Shaping a nanobody against Desulfobulbales acylphosphatase

A tryptophan near the end of a helix, with a second tryptophan close by, is the landmark of this site on acylphosphatase from Desulfobulbales. A neighboring helix and a short loop fill out the surface, and the binder is a nanobody. Every structure and binding outcome described here is computed rather than measured.

Target sequence: MSAQRMRALVHGQVQGVFFREHTRRQAHALDLRGWVRNRPDGTVETVFEGTPQSVSRMSSWLWLGSPMARVLRVETNEEVIGDLLPSGFEIRF

Starting nanobody: EVQLVESGGGLVQAGESLRLSCAASGSSIATAPAGWYRQPPGKQREGVAAIDILDTTDYAESVKGRFAISKANAKNTVYLQMNSLRPEDTAVYYCKVAANSRPYWGQGTQVTVSS

The predicted pose of the binder on its target:
């Protein structure tokens, strides 16, 4: 298997705690492409694509989050890879 | 399945040190990110220290320079070294390991720092 794409929605006290910056750091370390954003409902949404191993490790890390985050729930859904994501990993607004 | 057991808590005087241990069983935590959290009396649980998938450490501002998180993969254990303890560090301390796309928590260990 070449690549897997995962969408995750992170619930809890996860905004205003540098969650997006820490997500980008993990994604870079794992050679994932994608993005992360704060949603208006207080959740953090992220899409990440790469090897199944890297996707699995990111999915696990999201349950920890940034040091000051209080992660209560992570919802994940595998997506069919259609549109090409930009290279690298971006913070989106 | 991963199980976590904290130890090393207790009653100490201000200025002293403690080392908390979080021993994992059931599977290896070598590649798993981990963190320490604490719940002071009457307050919400708050993050204290974290070690990520590249072993990069981060700390709450209130403990930076005094606490150190580490992992001993050969012992399947996460540590929190707590130096220069203060009464405001009094709390139940919990370790958390994030693996298998889920969180694992220990039962907590009480740390009480008297003046």
């Amino acid at each position: 298997m070449s690549a897997q794409r995962m969408r995750a929605l992170v619930h809890g006290q996860v905004q205003g705690v540098f969650f997006r910056e820490h997500t980008r750091r993990q994604a870079h370390a794992l050679d994932l492409r994608g993005w992360v954003r704060n949603r208006p409902d207080g959740t953090v949404e992220t899409v990440f694509e790469g090897t199944p191993q890297s996707v699995s490790r990111m999915s696990s890390w999201l349950w920890l989050g940034s040091p000051m985050a209080r992660v209560l729930r992570v919802e994940t859904n595998e997506e069919v890879i259609g549109d090409l994501l930009p290279s690298g990993f971006e913070i989106r607004f | 399945e991963v199980q976590l057991v904290e130890s090393g808590g207790g009653l100490v005087q201000a200025g002293e040190s403690l080392r908390l241990s979080c021993a994992a069983s059931g599977s290896s935590i070598a590649t798993a990110p981990a963190g320490w959290y604490r719940q002071p009396p009457g307050k919400q649980r708050e993050g204290v220290a974290a070690i990520d998938i590249l072993d990069t450490t981060d700390y709450a501002e209130s403990v930076k320079g005094r606490f150190a998180i580490s992992k001993a993969n050969a012992k399947n254990t996460v540590y929190l070294q707590m130096n220069s303890l203060r009464p405001e560090d009094t709390a139940v301390y919990y370790c958390k390991v994030a693996a298998n796309s889920r969180p694992y928590w220990g039962q907590g260990t009480q740390v009480t720092v008297s003046s």

Numbering is sequential along each chain and follows no antibody scheme. In the starting model, the nanobody's CDR3 lies against target Trp63 and Leu64, and Pro33 of CDR1 rests on Trp61 and Leu64. CDR2 stretches from the helix bearing target Arg25, Gln26, Ala29 and Leu30 to the loop at Pro67. Substitutions always belong to the binder, and each variant is built from and compared with the reference, the best design so far.

With Ala50Pro + Arg102Lys, predicted binding comes out far weaker than for the starting design. Ala50 in CDR2 rests on target Pro67, while Arg102 in CDR3 only grazes Trp63. The variant has no reliable placement on the target. Proline removes a backbone NH and restricts the chain, so it may distort the base of CDR2.

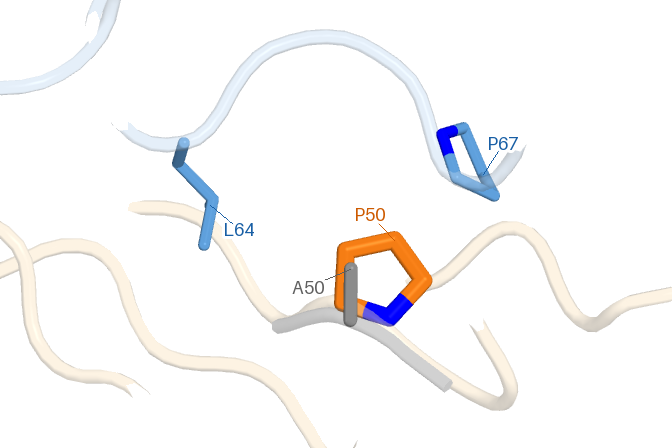
Ala50Pro beside target Leu64 and Pro67, with the old side chain gray, the new one orange and target residues blue. Dashes in these pictures mark polar contacts in a single prediction; the text goes by what most predictions agree on, which may be fewer bonds.

For Asp52Asn + Arg102Lys, the predicted binding outlook is negative. In CDR2, Asp52 forms a salt bridge with target Arg25 and a hydrogen bond with Gln26. Neutral Asn52 still leans on Gln26 but loses the salt bridge and bonds to Trp61 instead. Binder contacts with Pro67 and Met68 also disappear, suggesting a wider shift. Lys102 stays at the fringe.

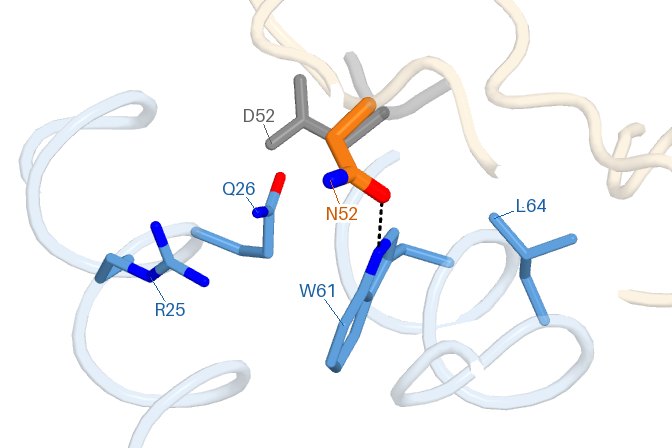
Asp52Asn with target Arg25, Gln26, Trp61 and Leu64.

The computed verdict on Ile53Leu + Ala99Thr is improved binding. Ile53 in CDR2 sits between the target's helices, against Gln26, Leu30 and Trp61. Leu53 keeps these partners, reaches Arg57 and adds a backbone hydrogen bond to Gln26. Leucine branches farther from the backbone, which may suit this recess. Thr99 in CDR3 merely brushes Ser60, as alanine does, making leucine the likelier contributor. Both substitutions enter the reference.

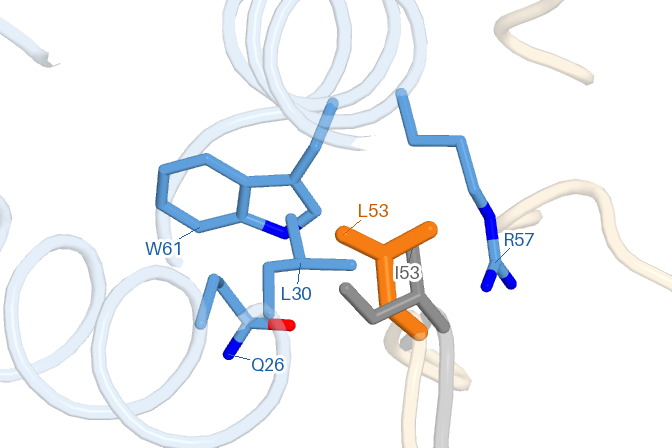
Ile53Leu among target Gln26, Leu30, Arg57 and Trp61.

One would expect the Ala98Lys + Pro103Tyr variant to bind far more weakly than the reference. Both original CDR3 residues lie against target Trp63, and Ala98 also meets Leu64. In the variant the nanobody sits differently: Lys98 bonds to the backbone of Pro67 and Ala69, and Tyr103 lies against Gln13, Met68 and Arg70. The larger side chains may not fit beside Trp63, and their new contacts apparently fail to compensate.

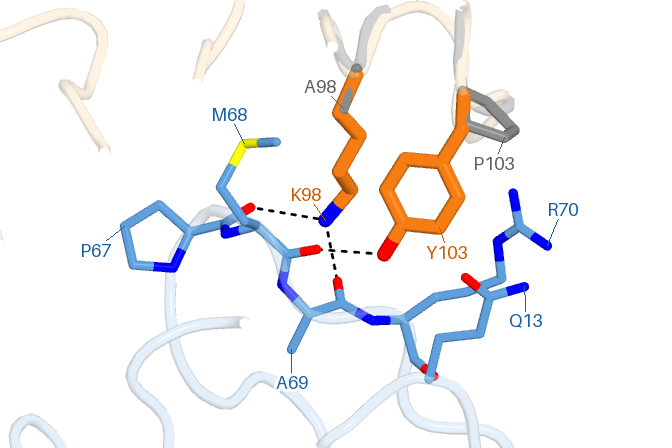
Pro103Tyr + Ala98Lys with target Gln13, Pro67, Met68, Ala69 and Arg70, the reference superimposed on the variant.

Bearing Leu53Ile + Ala98Leu, the binder is predicted to hold the target much less strongly. No dependable complex emerges. Isoleucine at 53 is compatible with the starting arrangement, so suspicion falls on Leu98, which may be too bulky for alanine's place against target Trp63 and Leu64.

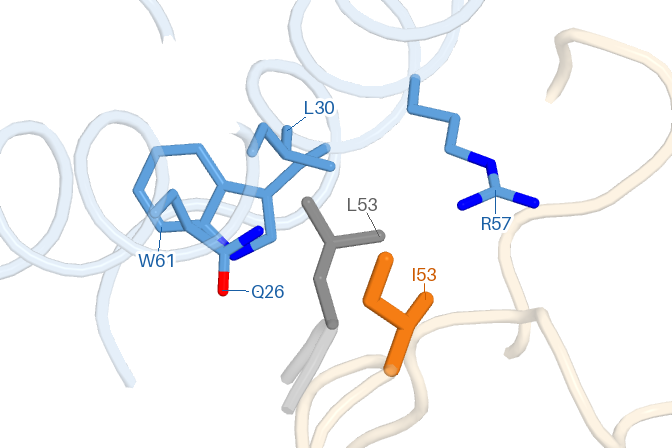
Leu53Ile with target Gln26, Leu30, Arg57 and Trp61.

With Leu53Ile + Pro103Glu, modelled binding is much weaker than for the reference. The nanobody adopts another orientation, in which neither new residue contacts the target consistently. Glutamate puts a charge where a nonpolar ring meets target Trp63, plausibly adding to the cost of giving up Leu53.

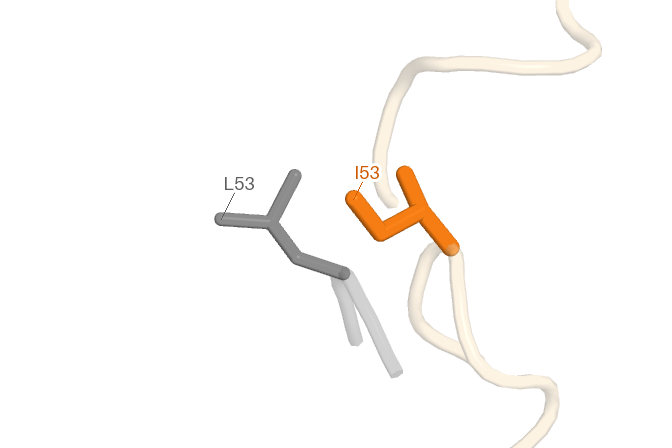
Leu53Ile, with the reference superimposed on the variant and no target residue drawn.

The predicted outlook for Tyr59Asp + Pro103Gly is neutral. Tyr59 in CDR2 only skims target Met68, and aspartate has no lasting partner. Gly103 retains just a trace of the contact with Trp63, and binder Pro33 slips off Leu64. Proline at 103 thus appears dispensable when its replacement is small and uncharged. The reference stays as it is.

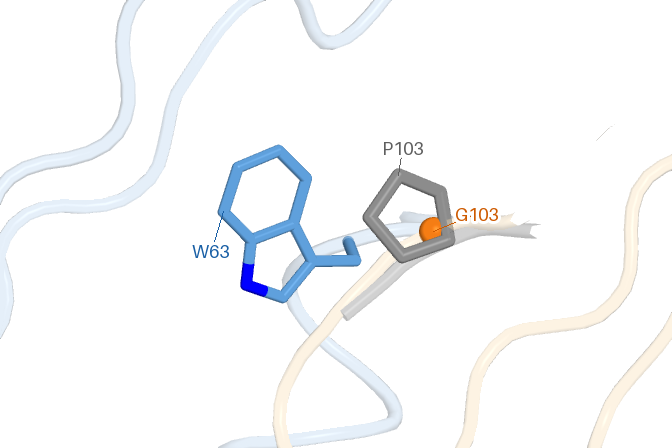
Pro103Gly beside target Trp63.

The modelled verdict on Leu54Asn + Ser101Met is reduced binding. Leu54 in CDR2 covers target Ala29, which the polar asparagine scarcely reaches. In CDR3, Met101 preserves the backbone hydrogen bonds to Ser60 and Trp63 and extends over Ser56 and Ser59. Lost nonpolar cover at Ala29 may be the cost, or methionine may be a poor partner for serine hydroxyls.

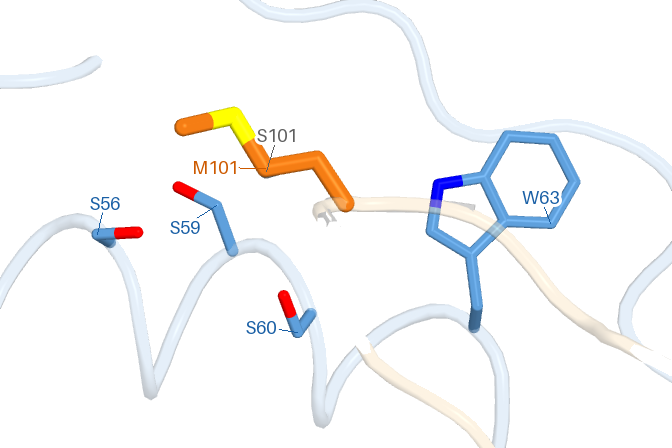
Ser101Met with target Ser56, Ser59, Ser60 and Trp63.

The Leu53Asn + Arg102Val variant would be expected to bind far more weakly than the reference. Its position on the target cannot be modelled with confidence. Asparagine brings a polar amide to the nonpolar surface of target Leu30 and Trp61, a likely mismatch. Arg102 has little contact to lose, although valine could alter the shape of CDR3.

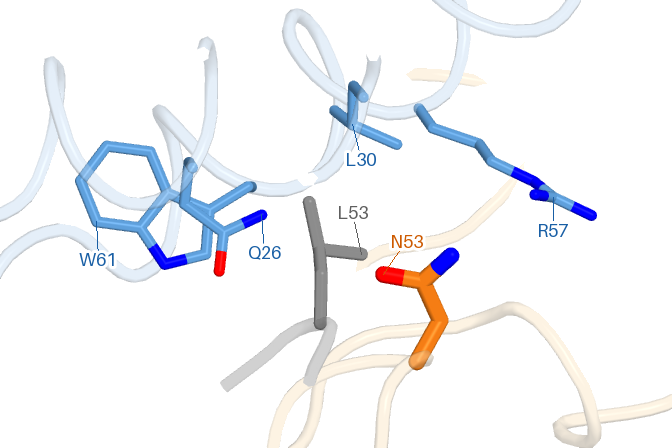
Leu53Asn with target Gln26, Leu30, Arg57 and Trp61.

Bearing Asp52Met + Arg102Trp, the binder has much lower predicted affinity. Asp52 in the current reference bonds to target Gln26 but no longer pairs with Arg25. Met52 leaves Gln26 for Trp61 and Pro67, and Trp102 settles against Trp63. Binder Asp58 gains a hydrogen bond to His22, but Leu53 loses Arg57 and Ala60 loses Met68. The added hydrophobic contact may come at the expense of CDR2's fit.

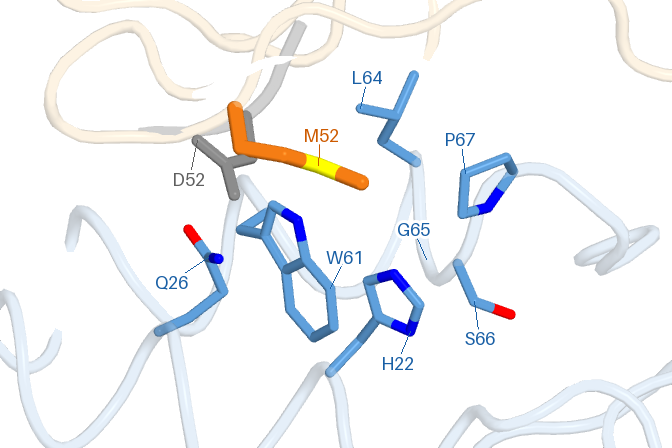
Asp52Met with target His22, Gln26, Trp61, Leu64, Gly65, Ser66 and Pro67.

With Ala34Tyr + Arg102Ile, computed binding comes out far weaker than for the reference. Position 34 in CDR1 is marginal to target Leu64 before and after, as is position 102 to Trp63. Binder Leu53 stops packing against Gln26, while Asp58 bonds to His22. These small changes do not explain so large a loss; tyrosine might disturb the nanobody's own packing.

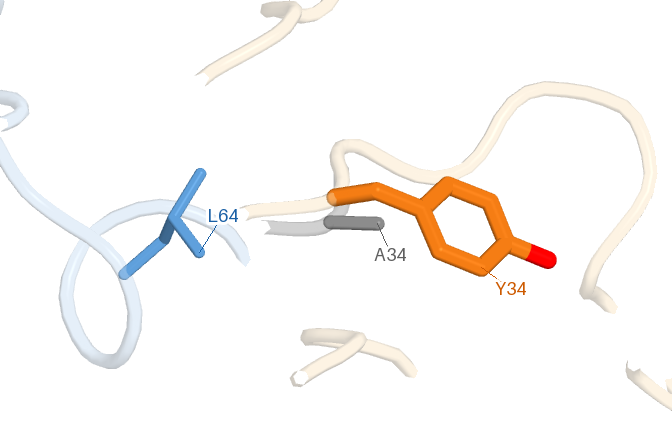
Ala34Tyr near target Leu64.

For Leu53Phe + Ser101Leu, the modelled binding outlook is unfavorable. Phe53 retains only target Leu30 among leucine's partners, suggesting that a rigid ring cannot settle between the helices. Leu101 keeps its backbone bonds and touches Ser59. Binder Tyr37 gains Leu64, but contacts with Pro67 and Met68 disappear, as does the bond from binder Asn100 to Ser60.

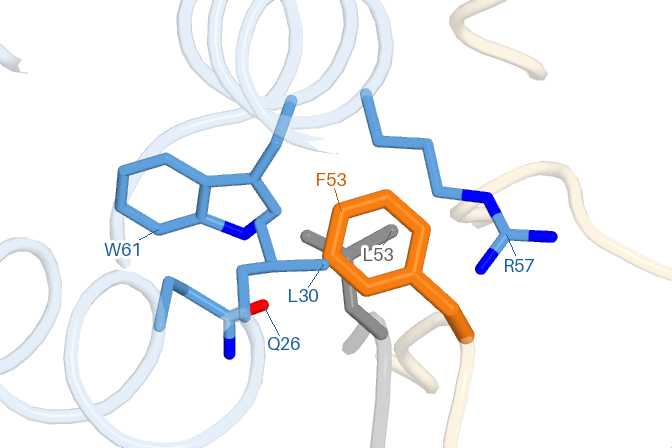
Leu53Phe with target Gln26, Leu30, Arg57 and Trp61.

The predicted verdict on Ala50Met + Asn100Arg is weaker binding. Met50 spreads along the target from Leu64 to Pro67. In CDR3, Arg100 keeps the backbone bond to Ser60, adds another to Trp63 and meets Ser59. Yet binder Leu53 loses both Gln26 and Trp61. One or both long side chains may lever it out of its recess, so local gains can mislead.

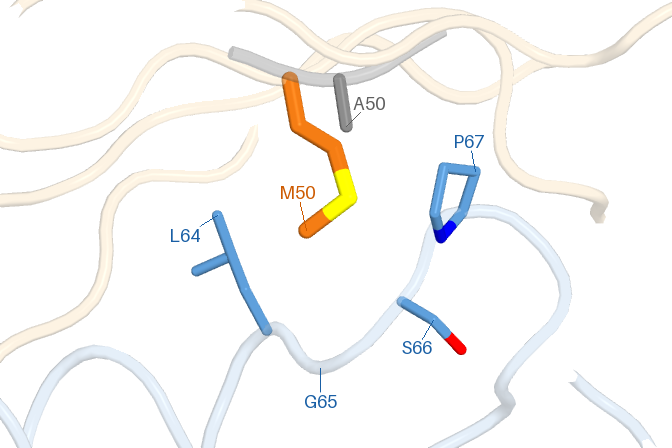
Ala50Met along target Leu64, Gly65, Ser66 and Pro67.

One would expect Thr56Trp + Ala98Asp to bind much more weakly than the reference. No trustworthy arrangement is found. Thr56 in CDR2 lies at the rim near target Arg25, whereas Asp98 would press a carboxylate against Trp63 and Leu64. Every replacement of Ala98 so far accompanies a large predicted loss, suggesting a tight nonpolar space, although none is tested alone.

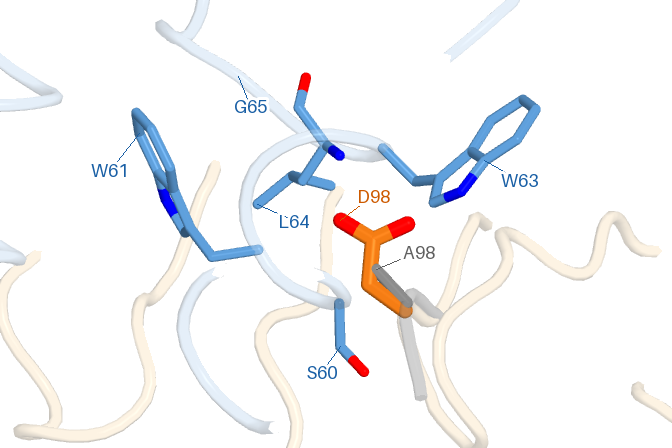
Ala98Asp with target Ser60, Trp61, Trp63, Leu64 and Gly65, the variant superimposed on the reference pose.

Bearing Ala50Val + Ser101His, the binder is predicted to bind more strongly. Val50 keeps target Pro67 and adds Leu64, with less bulk than methionine. His101 preserves the backbone bonds to Ser60 and Trp63, lies against Ser56 and Ser59, and hydrogen bonds to both the side chain and backbone of Ser56. Unlike methionine or leucine, histidine can readily satisfy these polar groups. Binder Asp58 also bonds to His22, while contacts with Arg57 and Met68 lapse. Either substitution could account for the gain, and both join the reference.

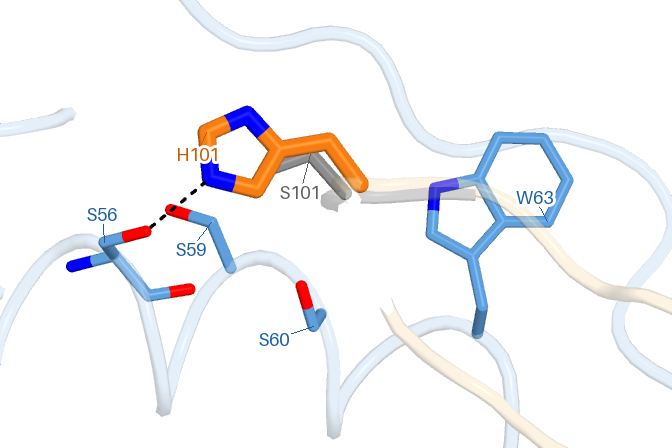
Ser101His with target Ser56, Ser59, Ser60 and Trp63.

With Pro33Ala + Leu54Phe, predicted binding comes out stronger than for the reference. Ala33 largely withdraws from target Trp61 and Leu64, while Phe54 covers Leu30 as well as Ala29. Binder Leu53 regains Arg57 and forms a backbone hydrogen bond with it, although Asp52 loses its bond to Gln26. The ring may cover the helix better, or the smaller residue at 33 may let CDR2 settle. Both are carried forward.

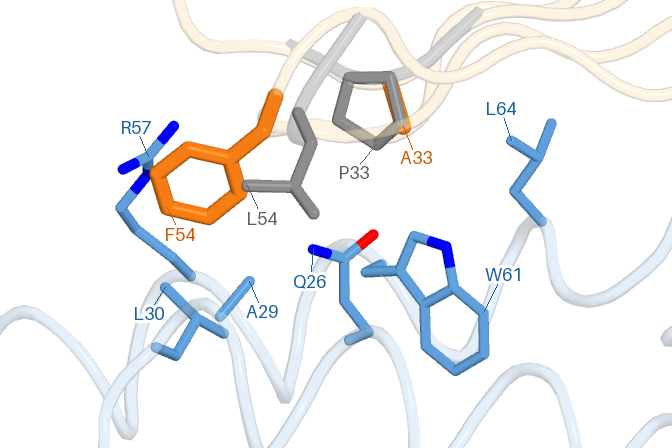
Leu54Phe + Pro33Ala with target Gln26, Ala29, Leu30, Arg57, Trp61 and Leu64.

The computed outlook for Tyr59Trp + Pro103Ile is strongly negative. Tyr59 now just brushes target Pro67, and Pro103 still rests on Trp63, but the variant yields no credible complex. Isoleucine may crowd Trp63, consistent with glycine being the only tolerated replacement at 103. A contribution from the bulky Trp59 cannot be excluded.

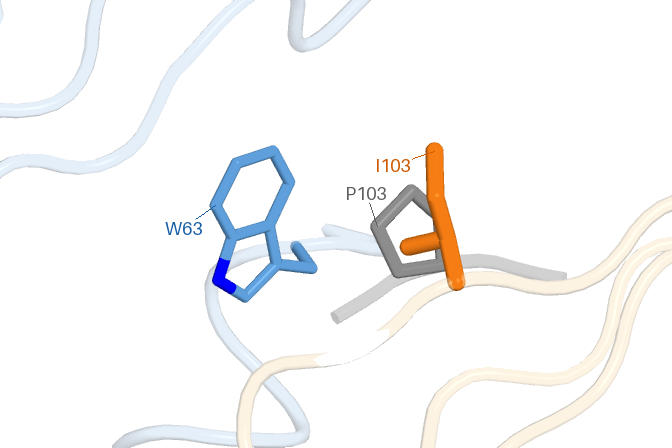
Pro103Ile beside target Trp63.

The modelled verdict on Phe54Ile + Lys96Val is greatly reduced binding. Ile54 reaches target Ala29 but not Leu30. In CDR3, Lys96 lies along Leu64 and donates a hydrogen bond to the backbone of Trp63; valine keeps only the packing. Binder Ala98 also loses Trp63, His101 loses its bond to the Ser56 backbone, and Leu53 packs less well, though Asp52 bonds to Gln26 again. Lysine may help anchor CDR3, but the smaller residue at 54 could share the cost.

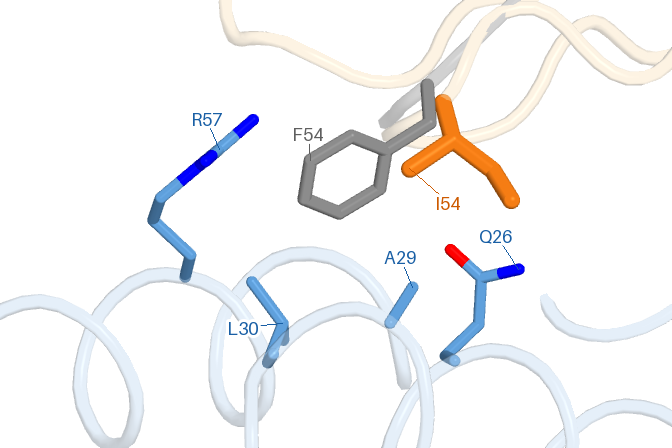
Phe54Ile with target Gln26, Ala29, Leu30 and Arg57.

One would expect the Leu53Met + Phe54Tyr variant to bind more weakly than the reference. Tyr54 covers target Ala29 and Leu30 as phenylalanine does, but Met53 touches only Arg57 and loses leucine's backbone bonds. Binder Thr31 trades a hydrogen bond to Arg57 for packing, and Asp52 recovers its bond to Gln26. The poorer fit of flexible, unbranched methionine is the likelier cause.

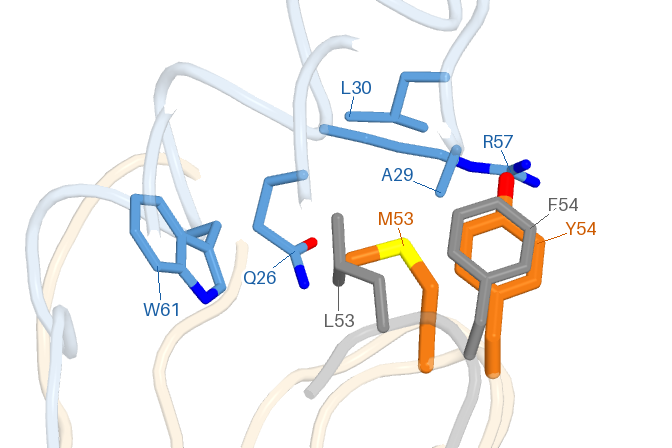
Leu53Met + Phe54Tyr with target Gln26, Ala29, Leu30, Arg57 and Trp61.

The best design overall carries Pro33Ala + Ala50Val + Ile53Leu + Leu54Phe + Ala99Thr + Ser101His. Its predicted binding is far better than that of the starting nanobody, and its interface is modelled with confidence.

Final nanobody: EVQLVESGGGLVQAGESLRLSCAASGSSIATAAAGWYRQPPGKQREGVAVIDLFDTTDYAESVKGRFAISKANAKNTVYLQMNSLRPEDTAVYYCKVATNHRPYWGQGTQVTVSS

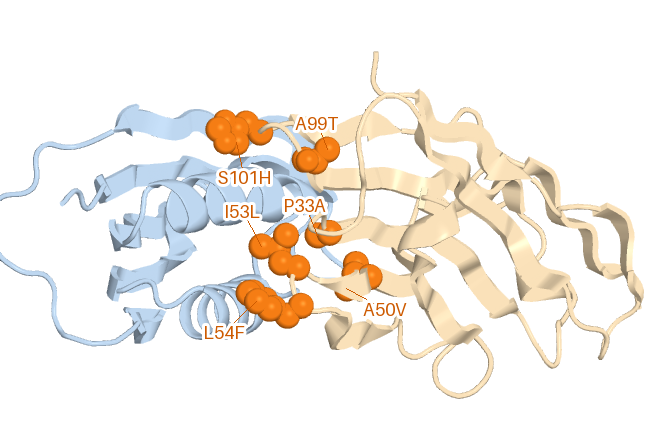
The whole final complex, with the target pale blue, the binder pale orange and side chains that differ from the start as orange spheres.

The predictions favor a binder that grips both target helices. In CDR2, they favor leucine at 53 among target Gln26, Leu30, Arg57 and Trp61, an aromatic ring at 54 over Ala29 and Leu30, and compact valine at 50 against Leu64 and Pro67. Aspartate remains preferred at 52 beside Gln26, and binder Asp58 bonds to His22, but the starting salt bridges to Arg25 appear unnecessary.

In CDR3, the predictions favor lysine at 96 to reach the backbone of target Trp63, alanine at 98 and a small residue at 103 against that tryptophan, and histidine at 101 for Ser56. Backbone hydrogen bonds from binder positions 100 and 101 tie the loop to the helix. Since substitutions come in pairs, these individual preferences remain inferences. The models argue against bulk or charge at 98 and 103, proline or a long side chain at 50, purely nonpolar replacements at 101, and added contacts that pull Leu53 from between the helices.